Tuning a minibinder against a Bacillales acetyltransferase

The target was a GNAT family N-acetyltransferase from Bacillales: MNISIIKATTEHVKEISRICSIGWRQTVEGFYTEEYQIKNVEFWYNHKRVAEDIVKGTYTHVALVDGRVAGTIGGTITEPGVSEIFVFYVDDVYRYKGIGRKLLDAFTKEHLKQGATEQYVSVQEGNELGIPFYKSRGFQQKEQNKRFWRRIPN

The starting binder had 90 residues: MSSRRLLREMSDGDIDALAELLDEAPTQESSRNSAPASIFRRAKSRVRESGLSASEVFRRLLAGELPPDAAEDFEEALSLLMSPYVQGAF

Modelled complex:
């Protein structure tokens, strides 16, 4: 299994849309109706919006496994020194193989070069697919809101 | 947040679609998480009390034209509608 991390481009729109739509719906299973889930992902993860968001830099990296897109991460520097993750999903077929760590490391290395010293991600309470991963990467819940935080390792 | 700034450039069609998404948002609590239902319920109640369409309310929110307490309720709902803050397994 050959894993590589590369910059997201508009060639990746279909696979990013598919992975994020399925991924988000899995994290909210049992919290929202199926109809709401479908409408939500169609609004945020349709191909036109994903393409626009790639161009704007909101999606930054994809993981390839044997040439196939297996995951994506994206986010920006929201304030001087502050990295924020806006989107981060690994295809369920490829989970638990270190792909998430590789995506996060590449993303974080880029933001470290831009002066980031701390990093945030918003995670809904009850997301059992995501929270253990973030804790293993040194994130911790900041106050009673949904945000997780870490100091960027150097 | 940069995604909130990007929402200020939304077309009227995008705002109408976002308003539709609010209309579909669940208001029944689940045993797993009751906060989203409460947030959506407050936002829907404010739309109803305003006498405006949800689209018009969102336009005023994005233009900074709502009273602070109403704006706060709609920003909480908007944050939930902007679903990218949920992450999958790795």
């Amino acid at each position: 299994m050959n894993i590589s991390i590369i910059k997201a481009t508009t060639e990746h729109v279909k696979e990013i849309s598919r992975i994020c739509s399925i991924g988000w719906r899995q994290t909210v299973e049992g919290f929202y109706t199926e109809e709401y889930q479908i409408k939500n992902v169609e609004f945020w993860y349709n191909h036109k919006r994903v393409a626009e968001d790639i161009v704007k830099g909101t999606y930054t990296h994809v993981a390839l496994v044997d040439g196939r897109v297996a995951g994506t991460i994206g986010g920006t520097i929201t304030e001087p020194g502050v990295s924020e993750i806006f989107v981060f999903y690994v295809d369920d077929v490829y989970r638990y193989k270190g792909i998430g760590r590789k995506l996060l490391d590449a993303f974080t290395k880029e933001h470290l070069k831009q002066g980031a010293t701390e990093q945030y991600v918003s995670v809904q309470e009850g997301n059992e697919l995501g929270i253990p991963f973030y804790k293993s990467r040194g994130f911790q819940q900041k106050e009673q809101n949904k945000r997780f935080w870490r100091r960027i390792p150097n | 947040m940069s995604s909130r700034r990007l929402l200020r450039e939304m077309s009227d069609g995008d705002i109408d679609a976002l308003a539709e998404l609010l209309d579909e948002a669940p208001t029944q609590e689940s045993s797993r998480n009751s906060a989203p239902a409460s947030i959506f319920r407050r936002a829907k109640s404010r739309v109803r009390e305003s006498g405006l369409s949800a689209s018009e309310v969102f336009r005023r929110l994005l233009a900074g034209e709502l009273p602070p307490d109403a704006a706060e309720d709609f920003e909480e709902a908007l944050s939930l509608l902007m679903s990218p803050y949920v992450q999958g397994a790795f």

The site was rich in aromatic side chains. In the starting model, the binder's second helix lay along target Y36, K39, N40 and F43, with salt bridges to K39 and R49. Its fifth helix met target W24 and W44, and its C-terminal tail reached toward target F88, F133 and Y134. Every structure and binding outcome here was computed, with no experimental measurement behind it. Each design was made from, and compared with, the best one so far, called the template.

1. Q87R was predicted to boost binding. In the binder's tail, Q87 had made a hydrogen bond through its backbone to target N127. The longer arginine instead lay against target S122, V123 and Q124, despite the like charge of target K146 nearby. The whole pose shifted as well: binder S30 picked up contacts with target G30 and F31, while binder P26 left target Y32 and binder A89 left target L129. The benefit may therefore have come from the new seating as much as from the arginine's own contacts. This design became the template.

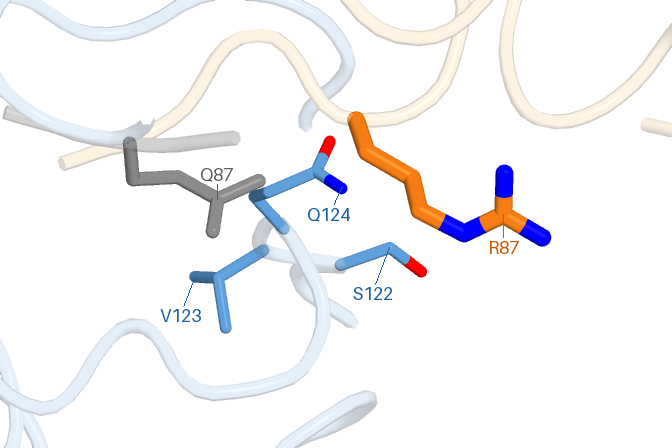
Q87R beside target S122, V123 and Q124, with the old binder laid onto the new pose, the old side chain gray, the new one orange and target residues blue. In every panel, a dashed line is a polar contact in that particular model; only those that persist from model to model count as bonds in the text.

2. D14A was predicted to diminish binding. D14, in the binder's second helix, had formed a salt bridge with target R49. Alanine, short and uncharged, only grazed target F43 and R49, and binder R87 also lost touch with target S122. The missing charge pair was the likeliest cause, and the template kept its aspartate.

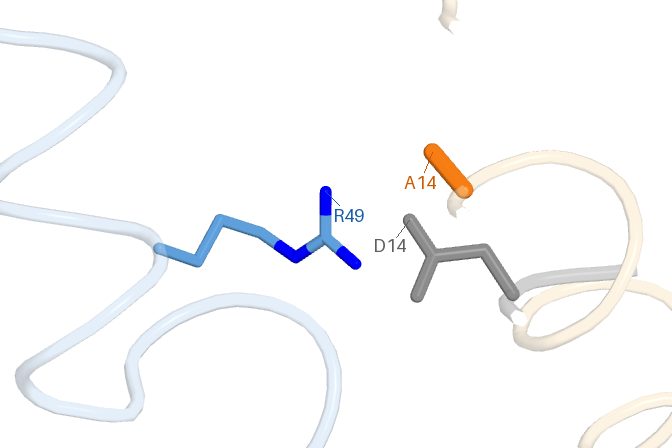
D14A and target R49.

3. Y85M was predicted to be helpful. In the binder's fifth helix, the tyrosine had rested against target W44 and T58. Methionine kept W44 and traded T58 for target Y45 and V87. A flexible, nonpolar chain can bend into spaces that a rigid ring cannot, which may have suited this hydrophobic cluster. M85 joined R87 in the template.

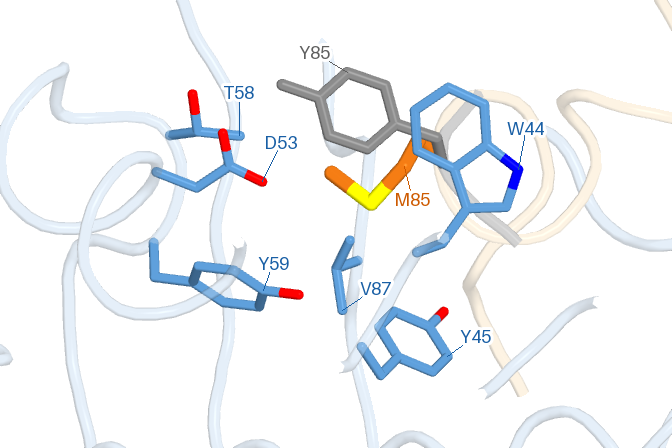
Y85M among target W44, Y45, T58 and V87.

4. F40R and A89E together were predicted to diminish binding sharply. F40, in the binder's third helix, had leaned on target Y36, while A89 in the tail sat lightly among many target residues, including T27, F88, Y89 and Y134. The variant could not be placed on the target with confidence, so its contacts were unknown. Losing an aromatic contact could have hurt, as could pushing a charge into the close surroundings of position 89, but the two effects could not be separated. Both mutations were dropped.

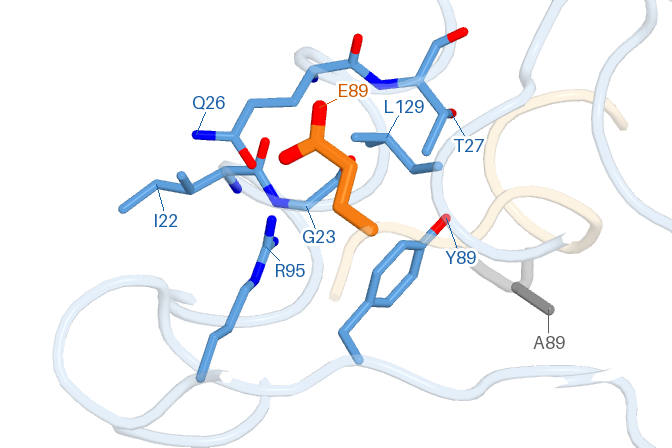
A89E near target G23, T27, Y89 and R95, with the variant laid onto the earlier design's pose.

5. For F90L, the prediction was diminished binding. The binder's last residue had nestled against target F88, Y89, G130 and F133, and its backbone made hydrogen bonds to target F88 and Y134. Leucine preserved those bonds and the Y89 contact and added target L129, but it no longer pressed against F88, G130 or F133. Being hydrophobic was apparently not enough in this aromatic pocket, which the broad phenyl ring seemed to fill better. F90 stayed.

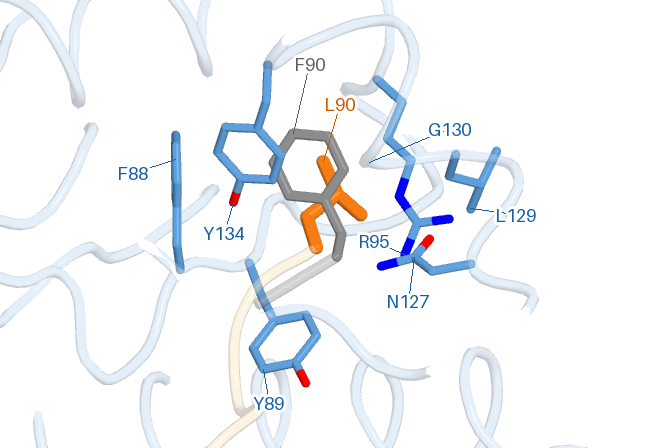
F90L with target F88, Y89, L129, G130 and Y134.

6. R32S was predicted to be harmless, though no improvement. From a binder loop, R32 had hydrogen-bonded to the backbone of target E29 and touched target G30. Serine bonded to the backbone of G30 instead. One polar link to this target loop replaced another, which may explain why the long charged side chain was dispensable. The template retained R32.

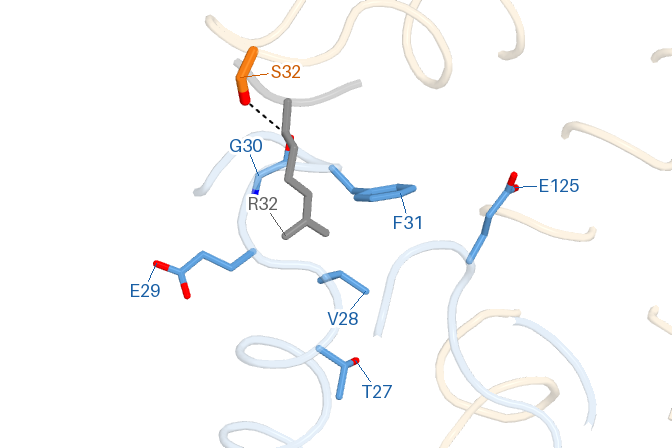
R32S next to target E29, G30 and F31.

7. D14F was predicted to be very harmful. The new ring in the second helix made contact with target F43, W44 and R49, but the salt bridge to R49 was gone. In addition, binder L6 lost target W44, and binder M10 lost both F43 and W44. The phenylalanine seemed to have gained its contacts at its neighbors' expense while giving up the charge pair, and it was not kept.

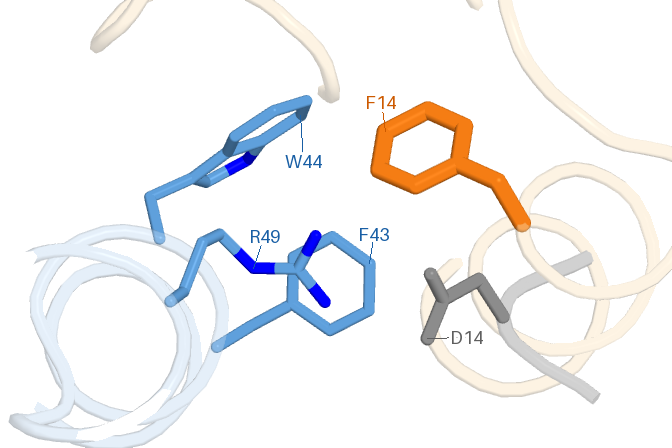
D14F with target F43, W44 and R49.

8. The pair L18M and R87Y was predicted to diminish binding. In the second helix, methionine kept the leucine's contact with target F43 and added target W44, while binder L6 lost its own contact with W44. In the tail, tyrosine covered the same target residues as arginine had: S122, V123 and Q124. Such small differences did not clearly explain the decline or show which mutation caused it. Neither went forward.

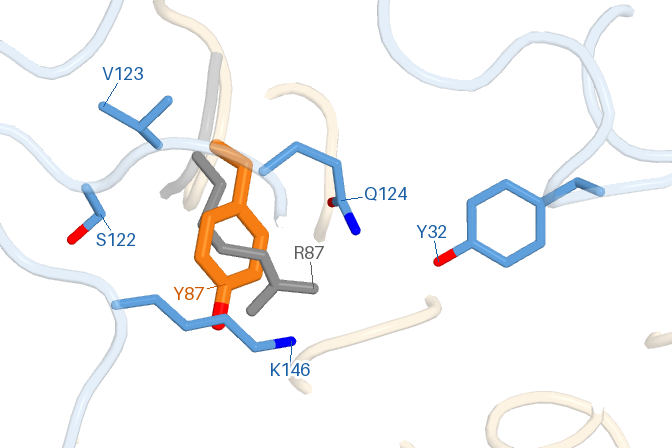
R87Y alongside target S122, V123 and Q124.

9. Combining L81I with V86L was predicted to boost binding. Both sat in the fifth helix. I81 kept the hydrogen bonds from its backbone to target N40 and W44 but gave up the leucine's contact with target Y36. L86 just brushed target F86 and S122, where valine had brushed S122 alone. Elsewhere, binder M1 gained target F86, D14 gained F43 and L18 gained W44, while binder S83 and M85 lost their close fit against target W24 and Y45, respectively. These conservative mutations may have worked by subtly resettling the helices, though neither could be credited alone. Both entered the template.

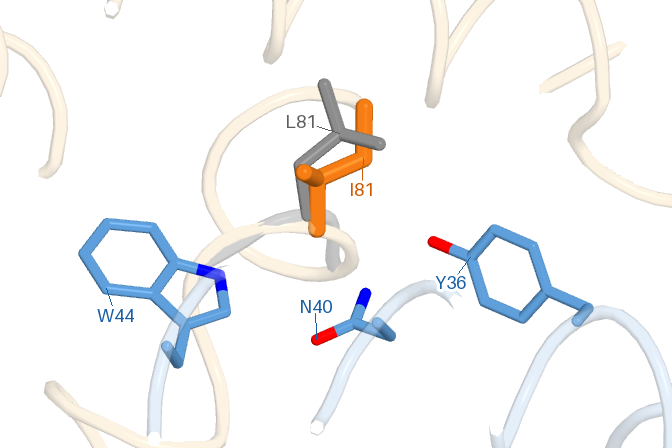
L81I near target Y36, N40 and W44.

10. M1S with R87H left predicted binding about where it was. The binder's N-terminal methionine had touched target F86, whereas serine found no lasting partner. In the tail, histidine held on to target S122 but not V123, and the backbone of binder F90 gained a hydrogen bond to target N127. Either the lost contacts mattered little or gains and losses offset each other. The template was unchanged.

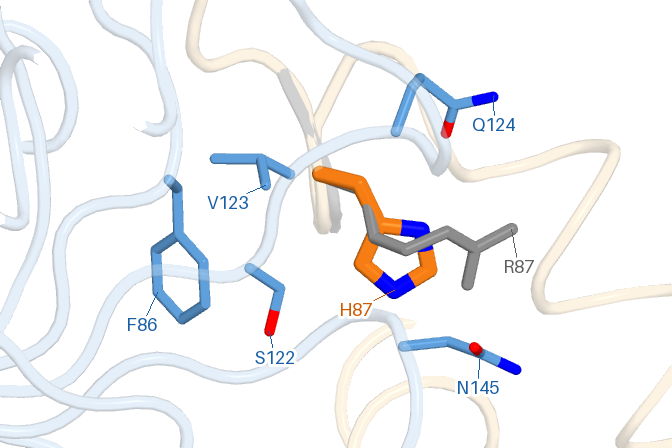
R87H with target S122, V123 and Q124.

11. S31Q was predicted to make no real difference to binding. Neither serine nor glutamine at this binder loop position kept up any contact with the target, so exchanging one polar side chain for another had little to act on. S31 remained.

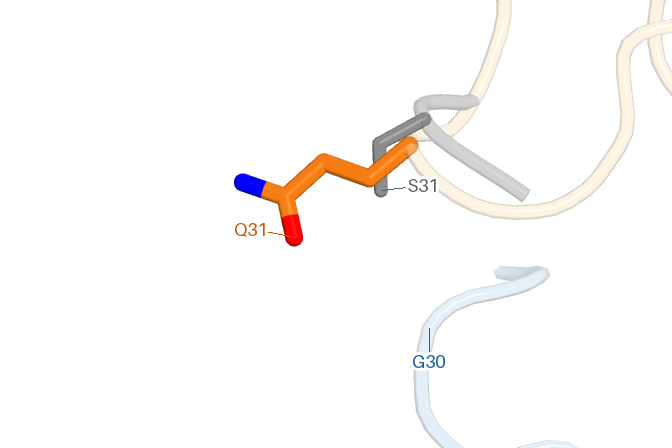
S31Q near target G30.

12. E24Q was predicted to be neutral. E24, in the second helix, had both lain against target K39 and formed a salt bridge with it. Glutamine, similar in shape but uncharged, kept the contact and lost the bridge. This charge pair apparently contributed little, unlike the one between binder D14 and target R49, perhaps because water competed for it. With nothing gained, the template kept E24.

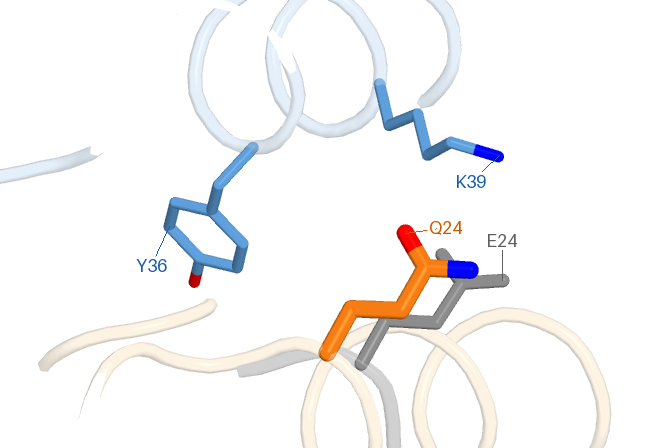
E24Q beside target Y36 and K39.

13. Together, L18M and A89L were predicted to diminish binding greatly. M18 touched target F43 and W44 just as the leucine had, and the visible changes were in the tail. Where alanine had fitted lightly, L89 pressed against target G23, T27 and Y89 and made a backbone hydrogen bond with target F88. Binder G88 lost its bonds to target F88 and Y89 and bonded to target S122 instead, binder F90 reached target V90 and G100, and binder R87 left target V123. This suggested that the larger residue had pushed the tail out of register, although a contribution from L18M could not be excluded. Both were discarded.

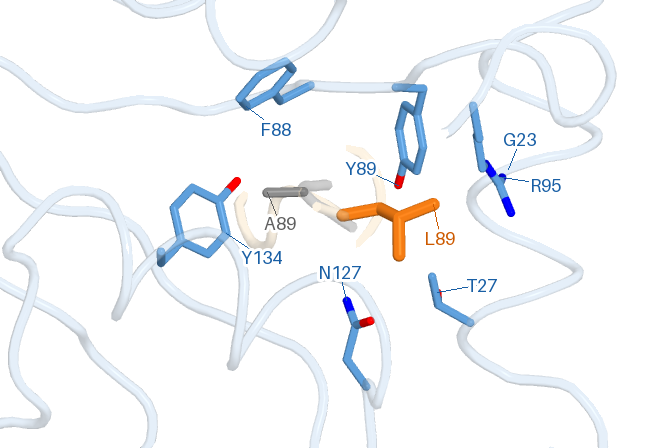
A89L among target G23, T27, F88 and Y89.

14. D14V was predicted to weaken binding severely. The aspartate had by now both a contact with target F43 and its salt bridge to target R49, and valine scarcely reached either residue. Binder L6 also lost target W44, and binder M10 lost F43. Alanine, phenylalanine and valine had all removed the charge and all fared worse, pointing to the salt bridge as the common cause. The two larger replacements also disturbed L6 and M10, which may be why they cost more. D14 was retained.

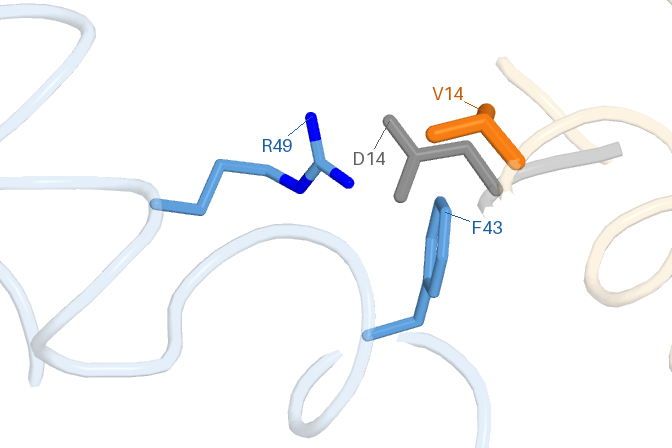
D14V facing target F43 and R49.

15. L21Q paired with R87Y was predicted to be harmful. In the second helix, L21 had spanned target K39, N40 and F43. Glutamine kept F43 and hydrogen-bonded to N40 but lost K39. Y87 touched target S122 and V123, as arginine had, plus Q124. Around them, binder L6, D14 and E24 lost close contact with target W44, F43 and K39, respectively, while binder F40, L80 and S83 gained target Y36, Y32 and W24. A polar residue may have loosened the second helix's hold, but R87Y had now appeared in two weaker designs and never alone, so the cause stayed open. Neither mutation was adopted.

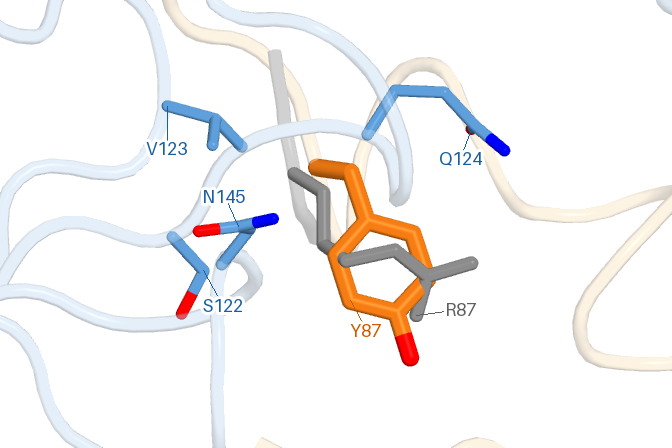
R87Y against target S122, V123 and Q124.

16. P84L was predicted to be highly harmful. In the fifth helix, the proline had been tucked among target W24, N40, W44 and Y45, with a hydrogen bond from its backbone to Y45. With leucine there, no reliable binding arrangement emerged. Proline is compact and restricts the backbone, so leucine may have been too large for this aromatic nook, altered the helix's local shape, or both. P84 stayed.

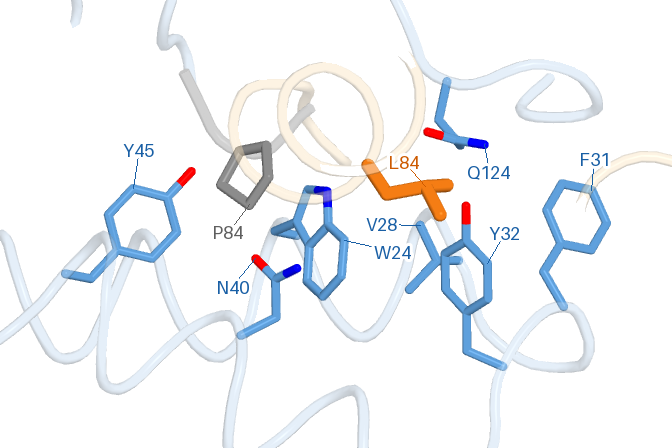
P84L among target W24, N40 and Y45, with the variant laid onto the earlier design's pose.

The best design overall was design 9, which carried L81I, Y85M, V86L and Q87R. It was predicted to bind far better than the starting binder, with a confidently modelled interface. Its sequence was: MSSRRLLREMSDGDIDALAELLDEAPTQESSRNSAPASIFRRAKSRVRESGLSASEVFRRLLAGELPPDAAEDFEEALSLIMSPMLRGAF

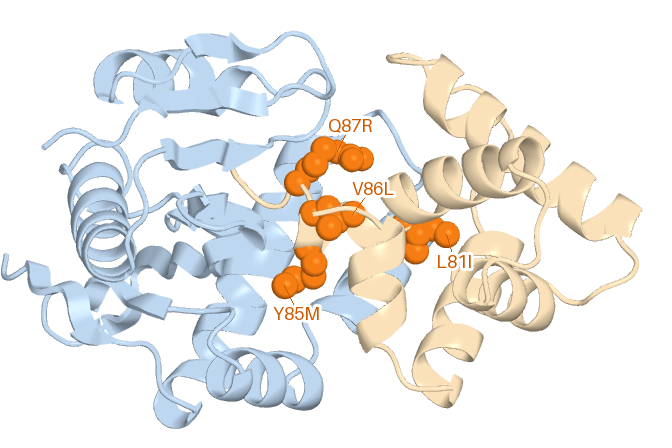
The final complex, with the target pale blue, the binder pale orange and side chains that differ from the start shown as orange spheres.

For this target, the predictions favored nonpolar cover over its aromatic residues, held in place by a few specific polar links. Binder L6, M10, L18 and L21 covered the patch around target F43 and W44, and an aspartate at binder position 14 paired with target R49. In the fifth helix, the models preferred a compact proline at 84 among target W24, W44 and Y45, flexible methionine over tyrosine at 85, and I81 and L86 as a pair. In the tail, they favored arginine over glutamine at 87, the backbone hydrogen bonds of G88, and a phenyl ring at 90 against target F88, F133 and Y134. Alanine looked the safest choice at 89, although its replacements were tried only alongside other mutations.

The changes to avoid, by these predictions, were hydrophobic replacements for binder D14, leucine at 84 or 90, and probably bulk or charge at 89. Binder positions 24, 31 and 32 tolerated the polar substitutions tried, but gained nothing from them.